Student: The target is the bifunctional riboflavin kinase/FMN adenylyltransferase from Amycolatopsis: MVEILGSVTGAVVHGDGRGKDLGFPTANIGFDGSAPIPADGVYAGHVRILALAGPDDRREFPEPLPALVSVGSNVTFDGTHRTVEAYLLDFDQDLYGCVAEVTVELFLRGQVKFASVAELIEQMRRDEDRGREFFASRR

The starting nanobody, numbered sequentially, is: QVQLQESGGGLVQPGGSLRLSCAASGFISSIKVMRWYRQAPGEEREFVAFIIIGNGATNYADSVKGRFTISRDNGKNTLYLQMNSLKPEDTAVYFCVADRGNKPPSWGQGTQVTVSS

A model of the two together, with the target as the first chain:
């Protein structure tokens, strides 16, 4: 039995961190400011493509895509905007312009500040390990 | 399968308004997103607006923001496009589009909108 903790649906947009050189490509979800979104944190969940990027896009995504989902704010300076970023596991296609539903299914941790990029990467790898354990347990 | 039927197109003067309708029938429970596209003669199809069925969120092309409003009737399977402050450059065939996620979208036949004095 899969329990959904929350969801957000919107267009996949460009994020602030173009071309994630850290090996964690993301789908950033744009949404109206009044939409209900999950509490800040990092989650395991899925991305379901609801509409392709345009009339000539003929790709098929029959299954939800496993993802690590980060719900947060811009924390570097005046992070006043809420963000939803989905780090898709084992996935390397560009989803810009698609409409996607992101579901969060397992809370992994709250948002934290990192002293270094190395600490951030190490935490993301632990998140990924836990996410993969969760997805495997659901097979 | 989903069938879409547009209506409400016509001739209108610059500055005028029209409301387009799109009636959906068939396996409509599968629809996740509904969109409006338009195509002027000799041009590519252009995105106008979409609405997400599950949460009602909307999105608009920059060229129509503030003038057009996409909506739907919750009790009926009808999509609307309210077009205000119409300009000659809005002249096009307007298409209703229904997206079902993991399959190619369904398209309506289109309805002509002509903005001319």
């Amino acid at each position: 039995m899969v329990e959904i903790l929350g969801s957000v649906t919107g267009a996949v947009v460009h994020g602030d961190g173009r071309g994630k050189d850290l090996g964690f490509p993301t789908a950033n979800i744009g949404f109206d400011g009044s939409a209900p979104i999950p509490a800040d944190g990092v989650y395991a969940g899925h991305v379901r493509i609801l509409a392709l990027a345009g009339p000539d896009d003929r790709r098929e995504f029959p299954e939800p895509l496993p993802a690590l989902v980060s719900v947060g704010s811009n924390v570097t300076f005046d992070g006043t905007h809420r963000t939803v970023e989905a780090y898709l596991l084992d996935f390397d296609q560009d989803l810009y312009g698609c409409v996607a539903e992101v579901t969060v299914e397992l809370f992994l941790r709250g948002q934290v500040k990192f002293a270094s990029v190395a600490e951030l990467i190490e935490q993301m790898r632990r998140d990924e390990d836990r996410g993969r354990e969760f997805f495997a347990s659901r097979r | 399968q989903v069938q879409l039927q547009e209506s409400g197109g016509g001739l209108v003067q610059p500055g005028g308004s029209l409301r387009l309708s799109c009636a959906a029938s068939g396996f409509i429970s599968s629809i996740k997103v509904m969109r409006w596209y338009r195509q002027a003669p000799g041009e590519e199809r252009e995105f106008v607006a979409f609405i997400i069925i599950g949460n009602g969120a909307t999105n608009y092309a920059d060229s129509v923001k503030g003038r057009f409003t996409i909506s739907r009737d919750n009790g009926k399977n009808t999509l609307y496009l309210q077009m205000n402050s119409l300009k000659p450059e809005d002249t096009a065939v307007y298409f209703c589009v229904a997206d079902r996620g993991n399959k190619p979208p369904s398209w309506g036949q289109g309805t002509q909108v002509t903005v001319s004095s």

Tutor: The structures here are computed, so every effect on binding is a prediction rather than a measurement.

Student: What does V to L at position 33, in the binder's CDR1, do?

Tutor: It makes a much poorer predicted binder. V33 nestles against the target's L50, A51 and V99, whereas the mutant has no reliable placement on the target. Leucine is also hydrophobic but longer, so it may not fit this patch. The starting design remains the parent.

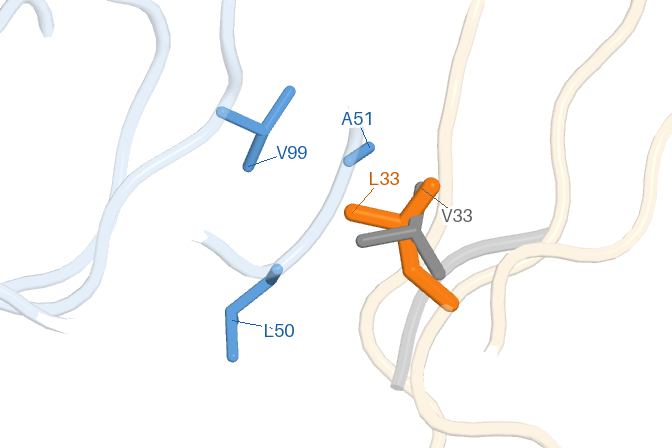
V to L at position 33, with the old side chain gray, the new one orange, and target residues L50, A51 and V99 blue. Here and below, any dashes link polar atoms that lie close in one sampled model; the text counts only contacts that most of the models share.

Student: And D to P at position 99, in CDR3?

Tutor: This mutant is a far poorer predicted binder. D99 rests against the target's A51, but with proline the binding arrangement becomes uncertain. Proline restricts the backbone and lacks an amide hydrogen, which could distort the base of the loop.

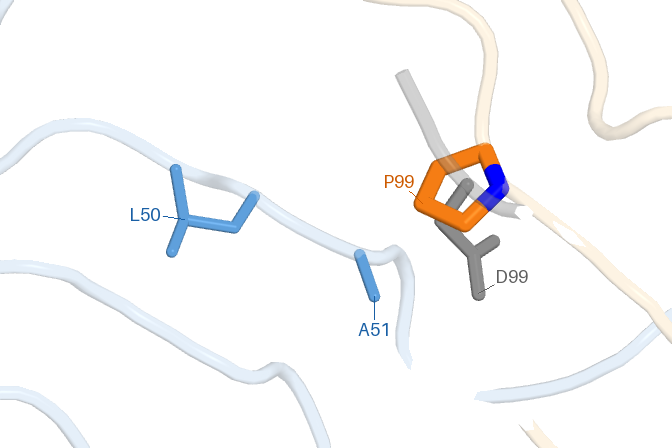
D to P at position 99, with target residues L50 and A51.

Student: What about R to L at position 35, in CDR1?

Tutor: Also a much poorer predicted binder. R35 only grazes the target's A51 and L52, yet the leucine mutant cannot be placed with confidence. Such light contacts do not explain so large a loss.

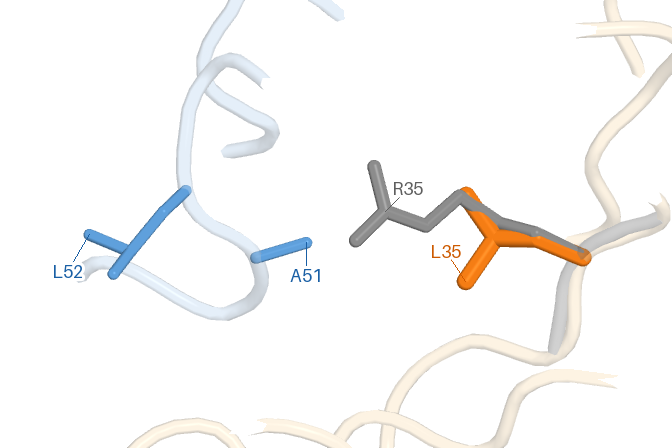
R to L at position 35, laid onto the parent's pose, with target residues A51 and L52.

Student: How does N to H at position 55, in CDR2, fare?

Tutor: The result is a far poorer predicted binder. N55 brushes the target's T9, and histidine leaves no dependable complex. Its ring may be awkward there, though the contacts offer little evidence.

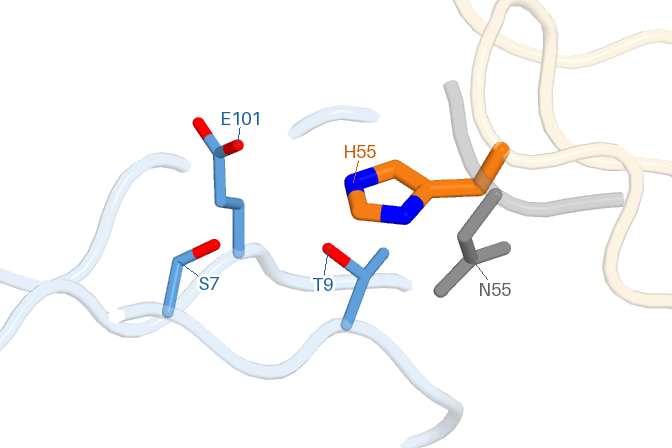
N to H at position 55, with target residues S7, T9 and E101.

Student: Suppose A to P at position 57, in CDR2, comes with N to H at position 102, in CDR3?

Tutor: The pair gives a poorer predicted binder. A57 lightly touches the target's D32, and N102 skims its E60, F61 and P62. The mutant's placement is uncertain, and neither mutation can be blamed alone.

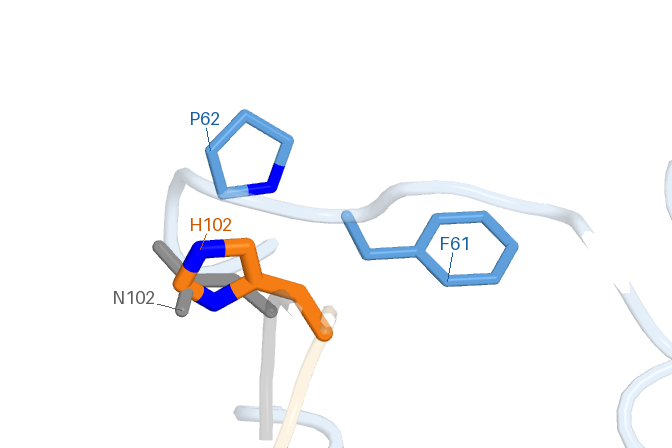
N to H at position 102, with target residues F61 and P62.

Student: And F to I at position 50 with I to L at position 52, both in CDR2?

Tutor: That is a much poorer predicted binder. F50 lies against the target's A11 and V99, and I52 against its T9 and V99; the mutant has no convincing fit. Both replacements are hydrophobic, which suggests that shape matters at one or both positions.

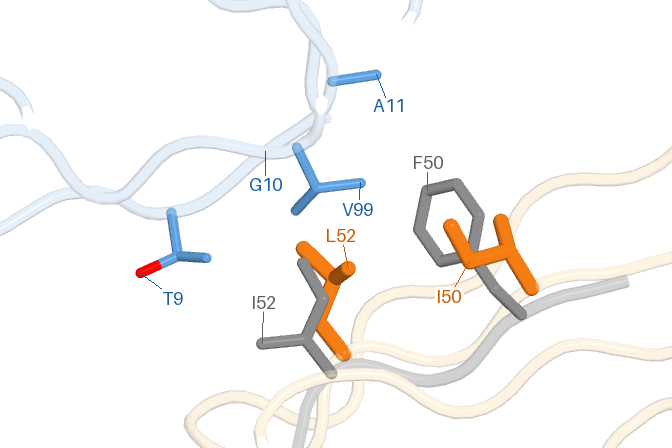
F to I at position 50 and I to L at position 52, with target residues T9, G10, A11 and V99.

Student: What happens with D to Y at position 99?

Tutor: It yields a far better predicted binder, which becomes the parent. Like aspartate, tyrosine rests on the target's A51. Elsewhere, the binder's R35 gains hydrogen bonds to the target backbone at A53 and G97, and its N102 gains one to the backbone of target F61. An uncharged ring probably suits this nonpolar spot better than a carboxylate, and may help its neighbors settle.

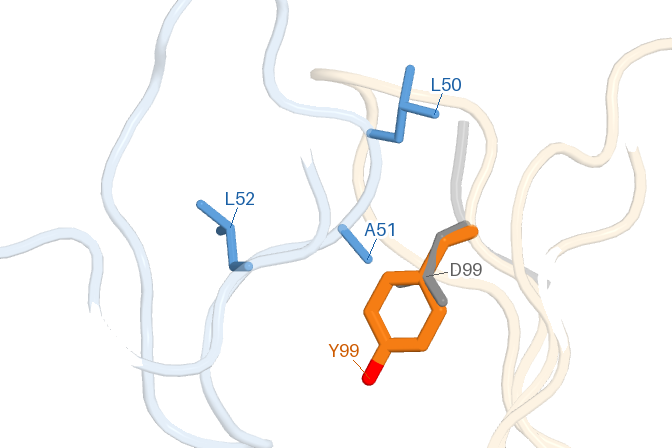
D to Y at position 99, with target residues L50, A51 and L52.

Student: What about G to S at position 54, in CDR2?

Tutor: It is a comparable predicted binder, so the parent stays. Glycine has no consistent target contact, and serine only just reaches the target's T9, apparently adding little.

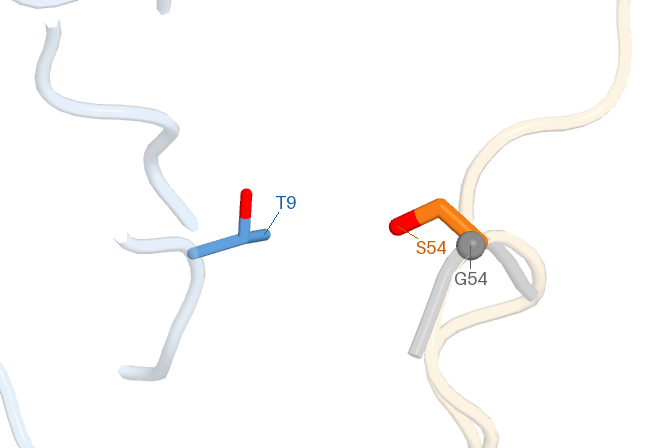
G to S at position 54, with target residue T9.

Student: And P to G at position 105, in CDR3?

Tutor: Neither a better nor a poorer predicted binder, and it is not kept. Neither residue maintains contact with the target, and proline's rigidity seems dispensable here.

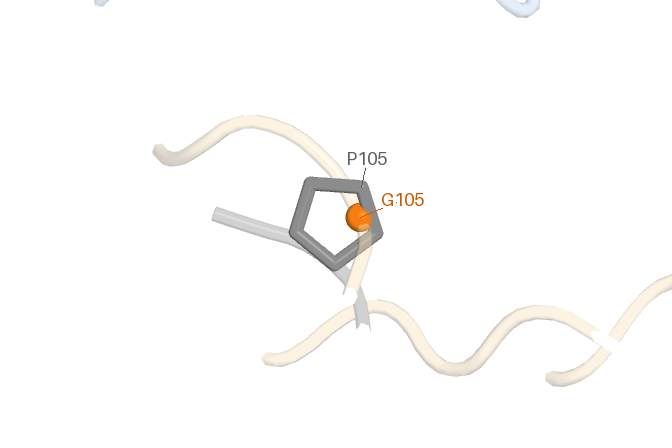
P to G at position 105, with no target residue close enough to be drawn.

Student: How about Y to F at position 99 together with G to V at position 101, in CDR3?

Tutor: As a predicted binder, it is about level with the parent, which stays. F99 still meets the target's A51. G101 makes a backbone-to-backbone hydrogen bond with the target's L50, whereas V101 leans against that residue instead. The binder's N102 also loses its packing against target F61. The mutations could each be harmless or could offset one another.

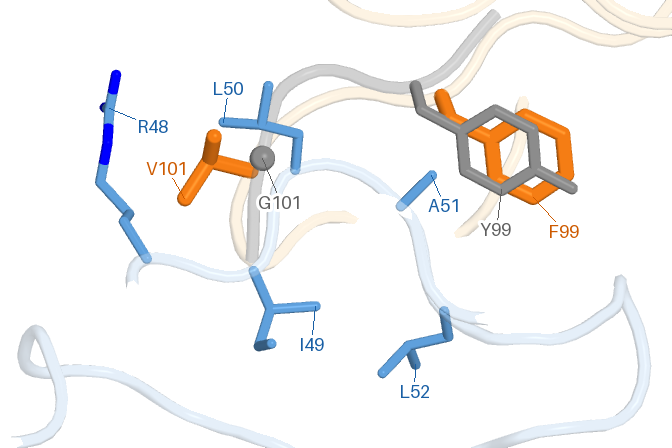
Y to F at position 99 and G to V at position 101, with target residues R48 through L52.

Student: What if G to S at position 54 is paired with A to Q at position 57?

Tutor: This is a better predicted binder, and both mutations enter the parent. Neither old residue has a lasting target contact. S54 now grazes the target's T9, while Q57 lightly touches its T9 through A11 and G30 through D32. The binder's N102 loses its packing on target F61. Since serine alone changes little, the long, polar glutamine probably supplies the gain, though the two might cooperate.

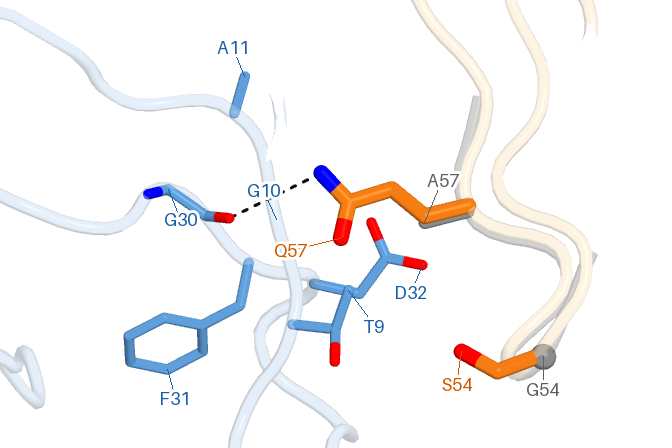
G to S at position 54 and A to Q at position 57, with target residues T9 through A11 and G30 through D32.

Student: And I to S at position 52 with Y to F at position 99?

Tutor: Together they make a far poorer predicted binder. In the parent, I52 covers the target's T9, G10 and V99, and Y99 meets its A51; the mutant has no trustworthy placement. Phenylalanine is tolerated in the earlier pair, so suspicion falls on small, polar serine replacing a hydrophobic contact, although no mutant isolates it.

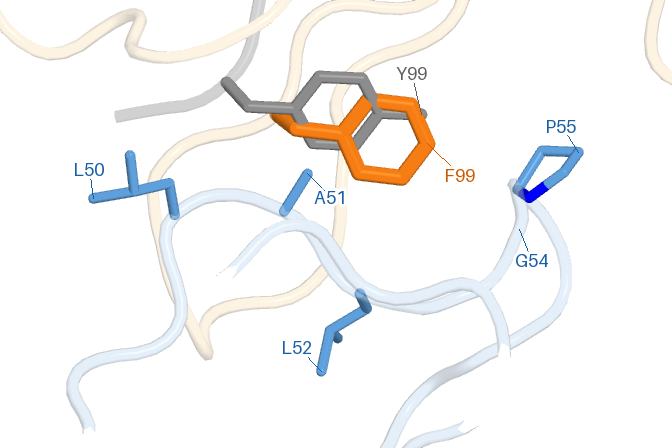
Y to F at position 99, with target residues L50, A51, L52, G54 and P55.

Student: What does Y to Q at position 99 do?

Tutor: A much poorer predicted binder results. Glutamine still sits against the target's A51, so that contact alone does not explain the loss. Removing the original charge seems insufficient; the broad aromatic ring may be what counts.

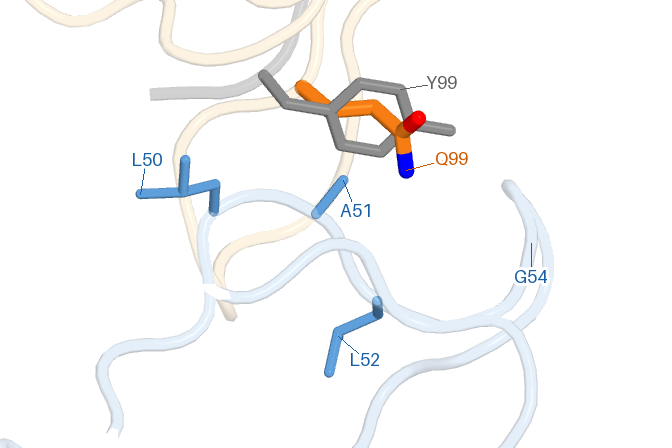
Y to Q at position 99, with target residues L50, A51, L52 and G54.

Student: And R to G at position 100, in CDR3?

Tutor: The mutant is a similar predicted binder and is not carried forward. Either residue merely skims the target's L50, suggesting that the arginine side chain contributes little.

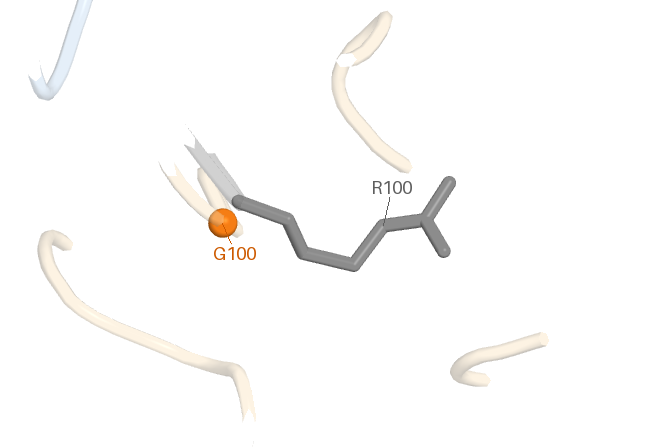
R to G at position 100, with no target residue close enough to be drawn.

Student: What about V to A at position 33?

Tutor: Alanine makes a far poorer predicted binder. Valine's fit against the target's L50, A51 and V99 gives way to an uncertain complex. With leucine also unfavorable, this looks like a space sized for valine, which alanine underfills and leucine crowds.

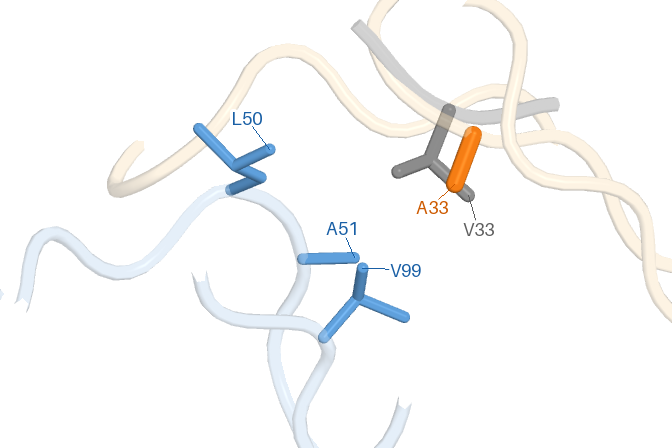
V to A at position 33, with target residues L50, A51 and V99.

Student: How does F to Q at position 50 fare?

Tutor: It is a better predicted binder and becomes the parent. F50 presses on the target's V99, while Q50 only brushes its A11 and V99. Meanwhile, the binder's Q57 settles against target D32, and its R35 loses the hydrogen bond to target A53. A flexible, polar side chain may let CDR2 sit more comfortably. The ring appears dispensable, hinting that the earlier loss with isoleucine here could stem from the accompanying leucine at 52.

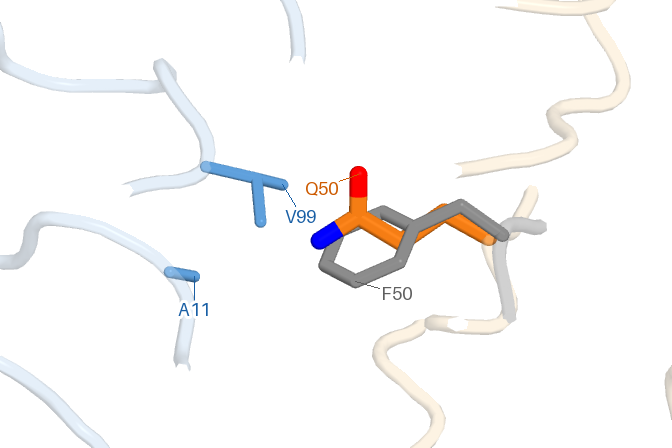
F to Q at position 50, with target residues A11 and V99.

Student: Which design comes out best overall?

Tutor: That mutant, a far better predicted binder than the start, with a confidently modeled interface. It carries F to Q at position 50, G to S at position 54, A to Q at position 57 and D to Y at position 99.

Its sequence is: QVQLQESGGGLVQPGGSLRLSCAASGFISSIKVMRWYRQAPGEEREFVAQIIISNGQTNYADSVKGRFTISRDNGKNTLYLQMNSLKPEDTAVYFCVAYRGNKPPSWGQGTQVTVSS

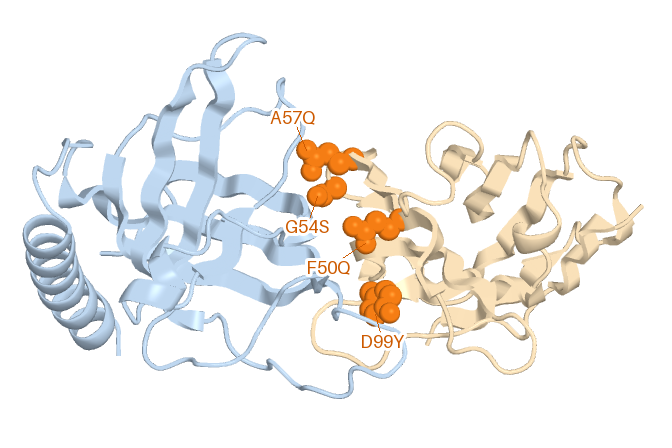
The whole final complex, with the target pale blue, the binder pale orange, and side chains that differ from the start as orange spheres.

Student: So what does this target want from a binder?

Tutor: The predictions favor closely fitted nonpolar contacts on the target strands bearing L50, A51 and V99. On the binder, that means valine at 33, an aromatic ring at 99 and probably isoleucine at 52. The binder's K32 also lies against target L50, while its framework residues Y37, R45 and W107 gather around target P55.

Around that core, they favor hydrogen bonds to the target's backbone: from binder R35 to target L52 and G97, from N55 to T9, from Q57 to T9 and D32, from G101 to L50, and from N102 to P62. Glutamine is preferred to phenylalanine at binder position 50, while 54, 100 and 105 tolerate the replacements tried.

They disfavor resizing the binder's V33, putting aspartate, proline or glutamine at 99, leucine at 35 or histidine at 55. Replacing its I52, or combining proline at 57 with histidine at 102, also looks costly, though that evidence comes only from paired mutations.